The target was a bacterial ubiquinone biosynthesis O-methyltransferase.

Target sequence: MNNNIDNTELDKFNNIANEWWDLNGKFKPLHEMNPIRLDFITEQCSGIFGKEILDIGCGGGILSEALAKEGAKVTGLDPALASINIAKEHAYASNLDISYKHLTIEEFANESQKKYDIITCLEMLEHVPDPSSIIKSCAKLIKPNGHIFLSTLNRNMKSYLLAILAAEKIFKIVPNGTHDFKKFLKPSDIMEILDNTKFEEQRIAGILFNPLTYKFSLSNNNVDVNYILHAKFID

Starting minibinder sequence: MTENEQAVMYILVNVFGEPNEDITDELFSEFLSAYTAVEKRIKEHAAEMGGDPDDDDDEMGAEIRALYRKLIAIFDAHQARRAQ

Computed backbone of the complex, before any changes:
């Protein structure tokens, strides 16, 4: 079985990895969204203190560090070596004890005997050739009654147009071929994958940007652009 | 406002950075016309195929990328006229 890696996507993240923690740089929207995603995870789990959390596609560690600051025991996985190196450096400078590994989730599932209370897989499913493989690997690593959180772009005209515009305006890259519309996932696509596992959907919400307040928020009713989904492993 | 009008206002203000008070009826109408035409074509294509208008299709992705380029051209032309 070949790796579930799109090497073109991997190279793009490696080339900009030094910018992960520039709060005014290319990753500024992720930093601004981070409290919203943290609040959703914390609320759905009734707190995360002391929980074993696996952060898949952790990048430079933005979510992983927020989880660790709330007292969680965090392991972060990312196939981008440069991102993992930045994440390790930043966590050390911040006095946070986070285990970062340069691995895919499929590789980790084949070698790890450890199970996790919570698995996060945010904004990465649209970057891999086989999203189902990711979720099936999560099922091998989750504890009974554990929680998984998935976020990705929805598949429609609005989300794709905005993704192209964000690539140019926020990341300053040429938008041609950066995002493959076929890789965007509708909530129903995720539900079909979950139906082949013991994960059961608990909640879905959109992350909205309010142009009048310049703030991000959650919506239970508007998932047009993106969504974050909570599922529980019923075993 | 319709869903398409809301989307166009969002794009003009938040992506193109045009202050609301500077959005002329002409600029808004040109954006709305381009956006709505592509949205209609996507829905008509999906109906002919008997599927969801949001289903994945290489042709639909290409239409949206072309819309992106057209919106940039409309905005640039507007800015050039304003500078006169």
């Amino acid at each position: 079985m070949n790796n579930n890696i799109d090497n073109t996507e991997l190279d793009k993240f490696n080339n900009i990895a030094n910018e992960w923690w520039d709060l005014n740089g290319k990753f500024k929207p992720l930093h601004e969204m981070n409290p919203i995603r943290l609040d959703f995870i914390t609320e759905q789990c009734s707190g995360i203190f002391g929980k074993e959390i696996l952060d898949i596609g952790c990048g430079g560690g933005i979510l992983s560090e927020a989880l660790a600051k709330e007292g969680a025991k965090v392991t972060g996985l990312d196939p981008a070596l440069a991102s993992i190196n930045i994440a390790k450096e930043h966590a050390y400078a911040s006095n946070l004890d986070i285990s970062y590994k340069h691995l895919t989730i499929e590789e980790f599932a084949n070698e790890s005997q450890k199970k996790y209370d919570i698995i996060t897989c945010l904004e990465m499913l649209e970057h891999v050739p086989d999203p189902s493989s990711i979720i099936k690997s999560c099922a091998k690593l989750i504890k009974p009654n554990g929680h998984i959180f998935l976020s990705t772009l929805n598949r429609n005209m609005k989300s794709y147009l905005l993704a192209i515009l964000a690539a140019e305006k926020i990341f300053k890259i040429v938008p041609n071929g950066t995002h493959d519309f076929k890789k965007f996932l509708k909530p129903s696509d995720i539900m079909e994958i979950l139906d082949n596992t013991k994960f059961e959907e608990q909640r879905i919400a959109g992350i909205l940007f309010n142009p009048l307040t310049y703030k991000f928020s959650l919506s239970n009713n508007n998932v047009d652009v993106n969504y974050i989904l909570h599922a529980k492993f019923i075993d | 406002m319709t869903e398409n009008e809301q989307a166009v206002m969002y794009i003009l203000v938040n992506v193109f950075g045009e202050p609301n008070e500077d959005i002329t009826d002409e600029l808004f109408s040109e954006f709305l016309s381009a956006y709505t035409a592509v949205e209609k074509r996507i829905k008509e294509h999906a109906a002919e195929m008997g599927g969801d208008p949001d289903d994945d299709d290489d042709e639909m992705g290409a239409e949206i990328r072309a819309l992106y380029r057209k919106l940039i051209a409309i905005f640039d032309a507007h800015q050039a006229r304003r500078a006169q």

Nothing here was measured; every structure and outcome is a computed prediction.

## Variant 1: R69L

We began with R69L in the binder's third helix. The starting design had no reliable placement on the target, so the arginine's contacts were unknown. In the presence of R69L, predicted binding appeared unaffected. The leucine found no lasting partner and was not kept.

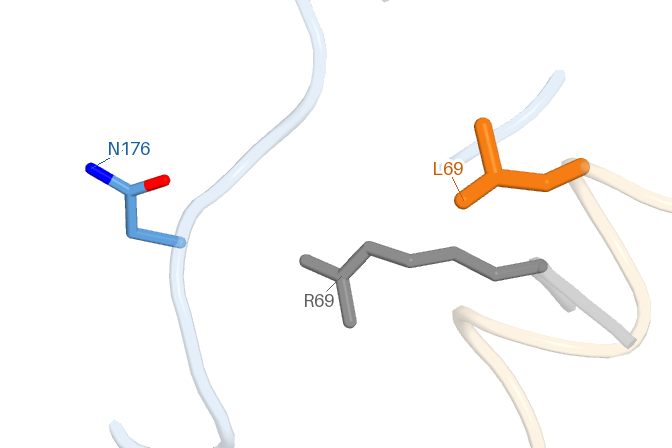
R69L near target N176, with the old side chain gray, the new one orange and target residues blue. Dashes in these pictures mark polar contacts in a single prediction; some don't hold up in repeat predictions, and the text doesn't count them.

## Variant 2: E44I/L71F

E44I/L71F changed helices 2 and 3, again at residues with unknown contacts. Given this pair, binding was expected to be unaltered. Placement remained uncertain, and we stayed with the starting design.

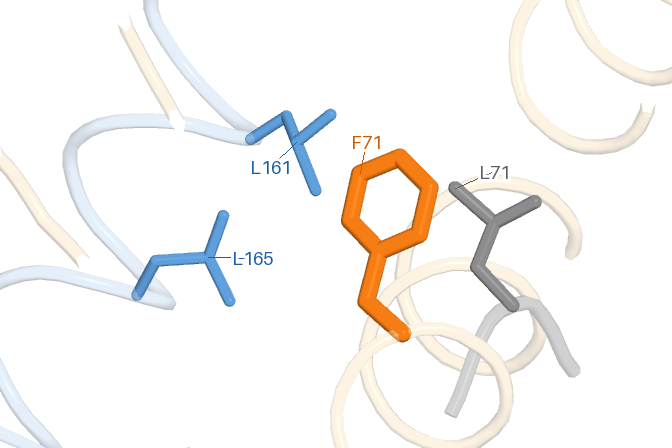
L71F with target L161 and L165.

## Variant 3: L67F

L67F enlarged another helix 3 leucine with no established partner. Against the working design, it was predicted to leave a poorer binder. There was no trustworthy pose to explain why, and it was dropped.

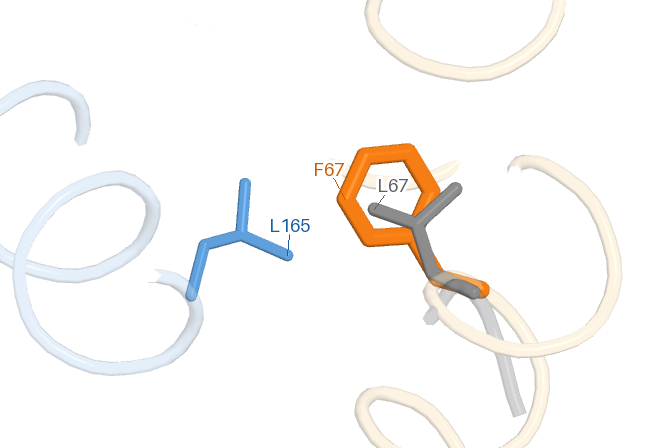
L67F near target L165, with the old binder laid onto the new pose.

## Variant 4: D56V/G61L

D56V/G61L replaced a loop aspartate and a helix 3 glycine, neither reliably placed. In their presence, predicted binding appeared greatly enhanced, and this became the working design. Binder L61 lay against target Y160, T178 and F181, while binder V56 grazed target M157. Covering that largely aromatic patch with hydrophobic side chains probably helped, though neither replacement was tested alone.

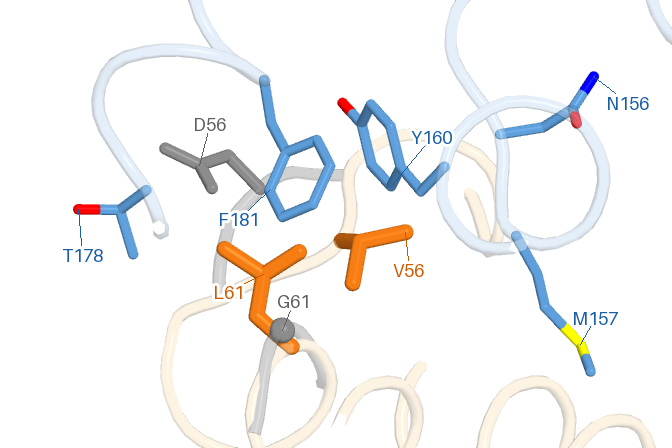
D56V/G61L with target M157, Y160, T178 and F181, the old binder laid onto the new pose.

## Variant 5: Y68F

Y68F took the hydroxyl from a helix 3 tyrosine that touched target I164, L165 and E168 and hydrogen-bonded to E168. Given Y68F, expected binding was sharply diminished, so the tyrosine stayed. Phenylalanine still met target L165 and E168 but lost I164 and the hydrogen bond. Perhaps a ring this large needed a polar anchor to sit well.

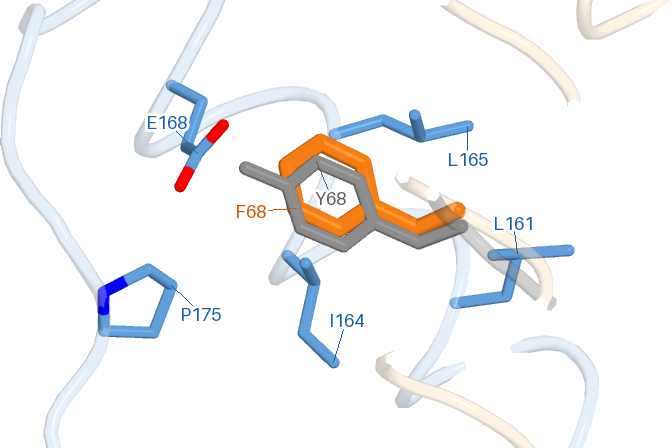
Y68F with target I164, L165 and E168.

## Variant 6: V15I/N20P/Y68A

V15I/N20P/Y68A changed that same tyrosine, a helix 1 valine touching target L165 and K169, and a loop asparagine hydrogen-bonded to target Y214. The trio was predicted to make a better binder than the working design and was carried forward.

Binder I15 added target L162 and A166, binder P20 rested on target Y214, and binder A68 kept target I164 and L165. The tyrosine's hydrogen bond was thus dispensable in this combination, possibly because the ring left too, or because the other replacements compensated.

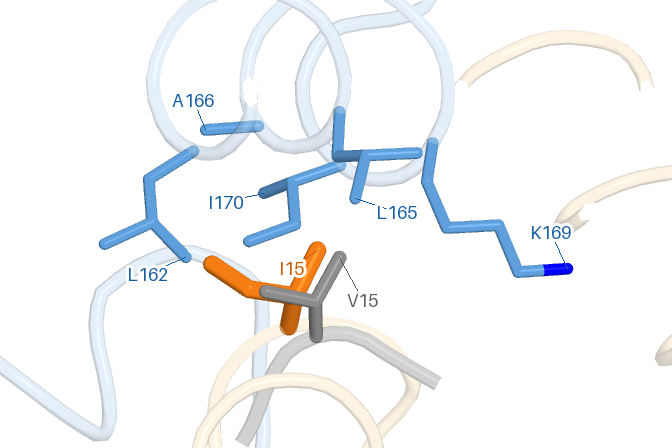
V15I with target L162, L165, A166 and K169.

## Variant 7: Y35F/I64Y

Next came Y35F/I64Y. Both old residues, in helices 2 and 3, touched target M157 and L161, and the isoleucine also met target Y160. With these replacements, modelled binding appeared diminished, and both were dropped. Binder F35 kept its partners, but binder Y64 traded target L161 for I164. Contacts shifted elsewhere too, suggesting that the larger ring displaced the binder.

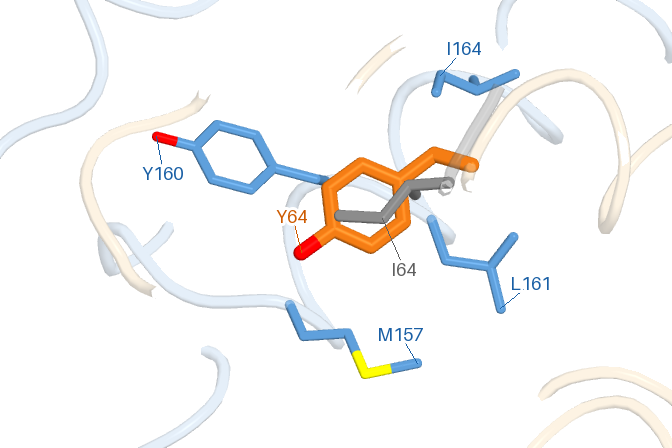
I64Y with target M157, Y160, L161 and I164.

## Variant 8: E3V/Y35V

E3V/Y35V replaced a helix 1 glutamate that brushed target K158 and the tyrosine on target M157 and L161. Given both, expected binding was unaltered, and neither was kept. Binder V3 settled against target K158, while binder V35 scarcely reached its partners. Gains, including a salt bridge from binder E39 to target K158, may have offset the lost packing.

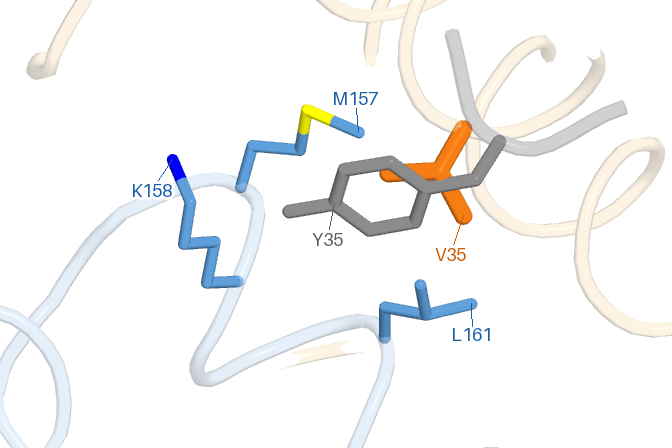
Y35V with target M157, K158 and L161.

## Variant 9: N14K/I64W

N14K/I64W changed a helix 1 asparagine on target F209 and the isoleucine on target M157, Y160 and L161. Against the working design, the prediction was a poorer binder, so we moved on without them.

Yet binder K14 gained a salt bridge to target E32, contact with target F216 and a hydrogen bond to the target's Y214 backbone. Binder W64 kept its partners, but its bulk may explain why binder Y35 and E39 left target M157.

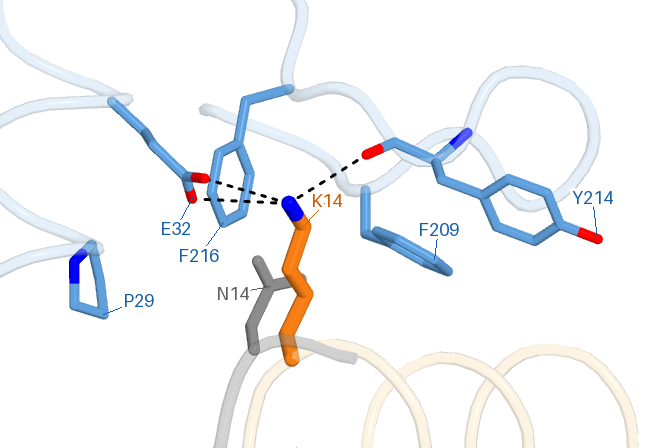
N14K with target E32, F209, Y214 and F216.

## Variant 10: F16D/L61S

F16D/L61S replaced a helix 1 phenylalanine on target L165 and K169 and the leucine on target Y160 and F181. In the pair's presence, predicted binding appeared greatly diminished, and it was discarded. Binder D16 held no stable contact, whereas binder S61 hydrogen-bonded to target Y160 and touched T178. Losing the phenylalanine's hydrophobic cover was a plausible cause, though the serine may have contributed.

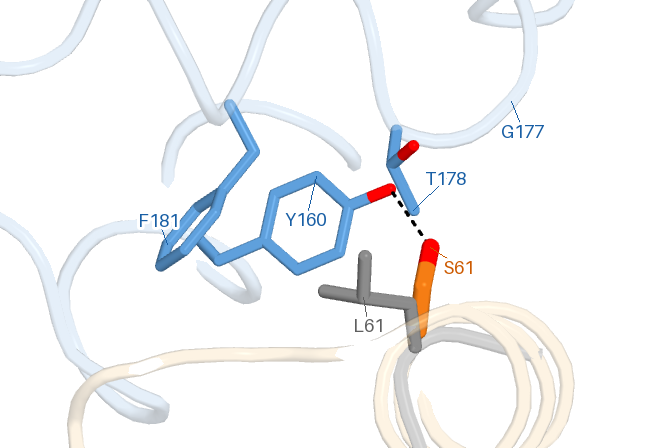
L61S with target Y160, T178 and F181.

## Variant 11: Y35F/I64V

Y35F/I64V revisited the two residues sharing target M157 and L161. Given these replacements, binding was expected to be unchanged, and the working design stood. Both kept their partners, and binder F35 added target K158. Only position 64 distinguished this from variant 7, suggesting that the site accommodated a small aliphatic side chain more readily than a ring.

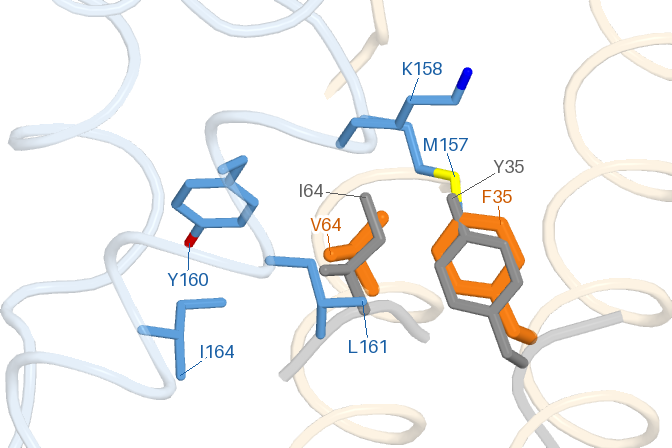
Y35F/I64V with target M157, K158, Y160 and L161.

## Variant 12: I64L

I64L, on its own, reshaped the residue lying on target M157, Y160 and L161. It was predicted to yield a better binder than the working design and was adopted. Leucine kept target M157 and Y160, while binder E3 gained packing against target K158 and binder V56 against target M157. Leucine's different branching and greater helix preference may have helped; the contacts alone gave no clear answer.

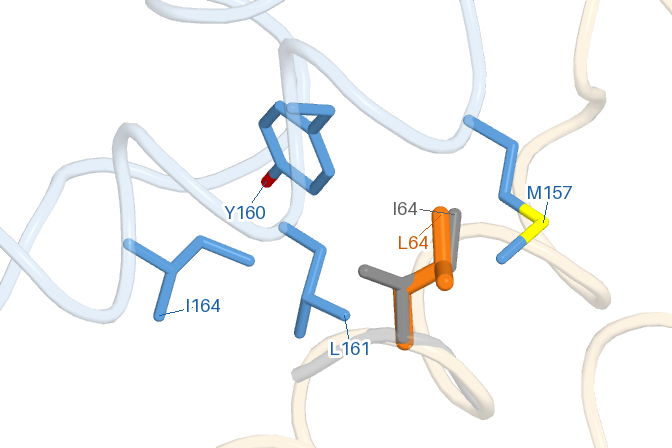
I64L with target M157, Y160 and L161.

## Variant 13: L61Y

L61Y replaced the leucine against target Y160, T178 and F181. In its presence, computed binding appeared unaffected, and leucine remained. Tyrosine reached target I164 and hydrogen-bonded to the target's G177 backbone but gave up F181, apparently an even exchange.

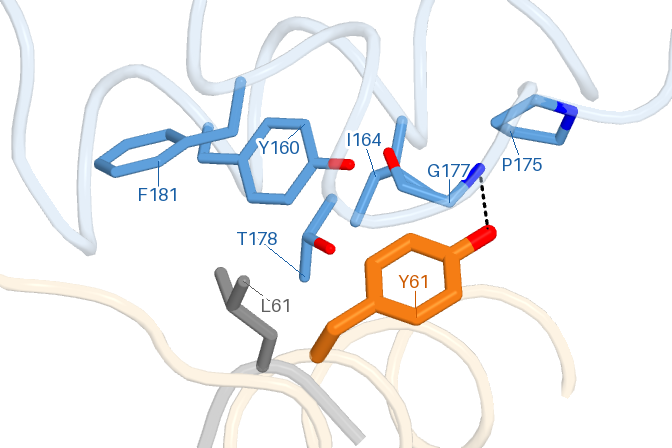
L61Y with target Y160, I164, G177, T178 and F181.

## Variant 14: Y10E/D55Q/V56L

Y10E/D55Q/V56L changed a helix 1 tyrosine on target L162 and F209, a loop aspartate salt-bridged to target K186, and the valine on target M157 and F181. Given all three, expected binding was diminished, and none was retained.

Binder E10 paired with target K158 but lost L162, binder Q55 only skimmed target R155 and K186, and binder L56 kept just target F181. New salt bridges seemed merely to replace old ones while hydrophobic contact shrank.

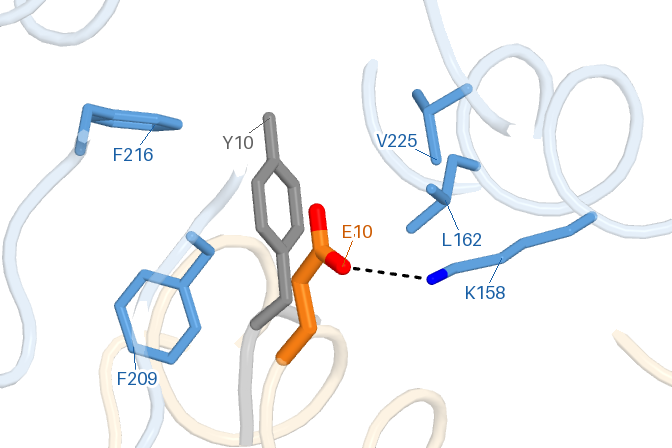
Y10E with target K158, L162 and F209.

## Variant 15: A7F/L61D

A7F/L61D replaced a helix 1 alanine with no regular partner and the leucine on target Y160, T178 and F181. Against the working design, the pair was predicted to give a better binder, and it was kept.

Binder F7 reached target K158 and L162, while binder D61 hydrogen-bonded to target Y160 and touched G177 and T178. The added packing, the hydrogen bond or both could have been responsible.

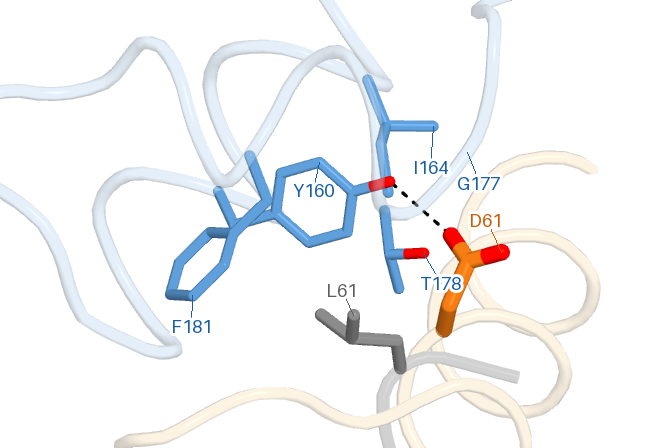
L61D with target Y160, G177, T178 and F181.

## Variant 16: V56I

V56I lengthened the loop valine, by then resting on target Y160 and F181. With V56I, predicted binding appeared unaffected, so valine stayed. Isoleucine added target M157, but binder I72 lost target E168, perhaps cancelling the gain.

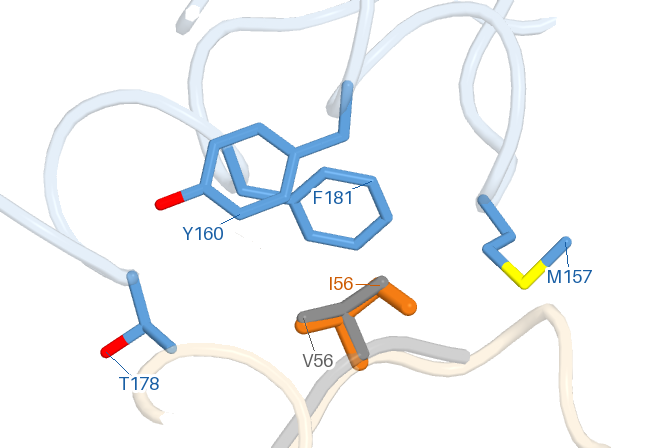
V56I with target M157, Y160 and F181.

## Variant 17: F7L/E39D

F7L/E39D changed the phenylalanine on target K158 and L162 and a helix 2 glutamate that grazed target M157. Given this pair, expected binding was improved, and both were adopted. Their own contacts persisted, while binder I11, I15 and V56 gained target L162, K169 and M157, respectively. Smaller side chains may have let the binder settle closer.

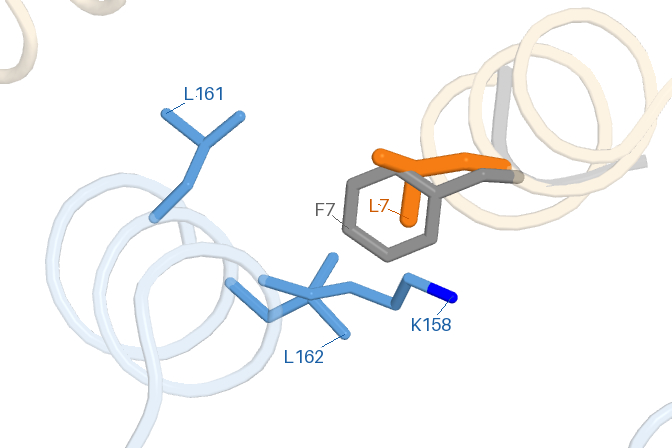
F7L with target K158, L161 and L162.

## What the predictions favored

Variant 17 was the best design overall, predicted to bind far better than the start and with a confidently modelled interface. It carried A7L/V15I/N20P/E39D/D56V/G61D/I64L/Y68A.

Final sequence: MTENEQLVMYILVNIFGEPPEDITDELFSEFLSAYTAVDKRIKEHAAEMGGDPDDVDDEMDAELRALARKLIAIFDAHQARRAQ

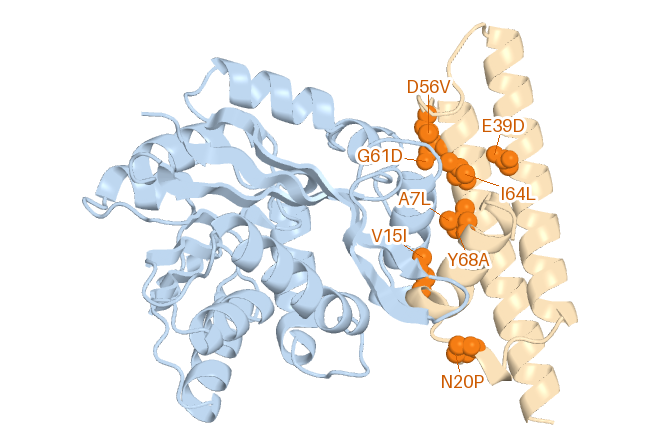
The final complex, with the target pale blue, the binder pale orange and side chains that differ from the start as orange spheres.

The predictions favored hydrophobic cover along the target's M157 to K169 stretch. On binder helix 1, that meant leucine at 7, isoleucine at 15 and aromatic rings at 10 and 16, although these were only varied in combinations. On helix 3, the clearest preference was leucine at 64. Beside target Y160, binder position 56 suited valine or isoleucine, while 61 accepted leucine, tyrosine or, alongside a larger residue at 7, a hydrogen-bonding aspartate.

The predictions disfavored binders with aromatic bulk at 64, phenylalanine at 67 or 68, or combinations that put acids at 10 or 16. Extra salt bridges and hydrogen bonds were no guarantee of better predicted binding; well-fitted nonpolar side chains seemed to matter more.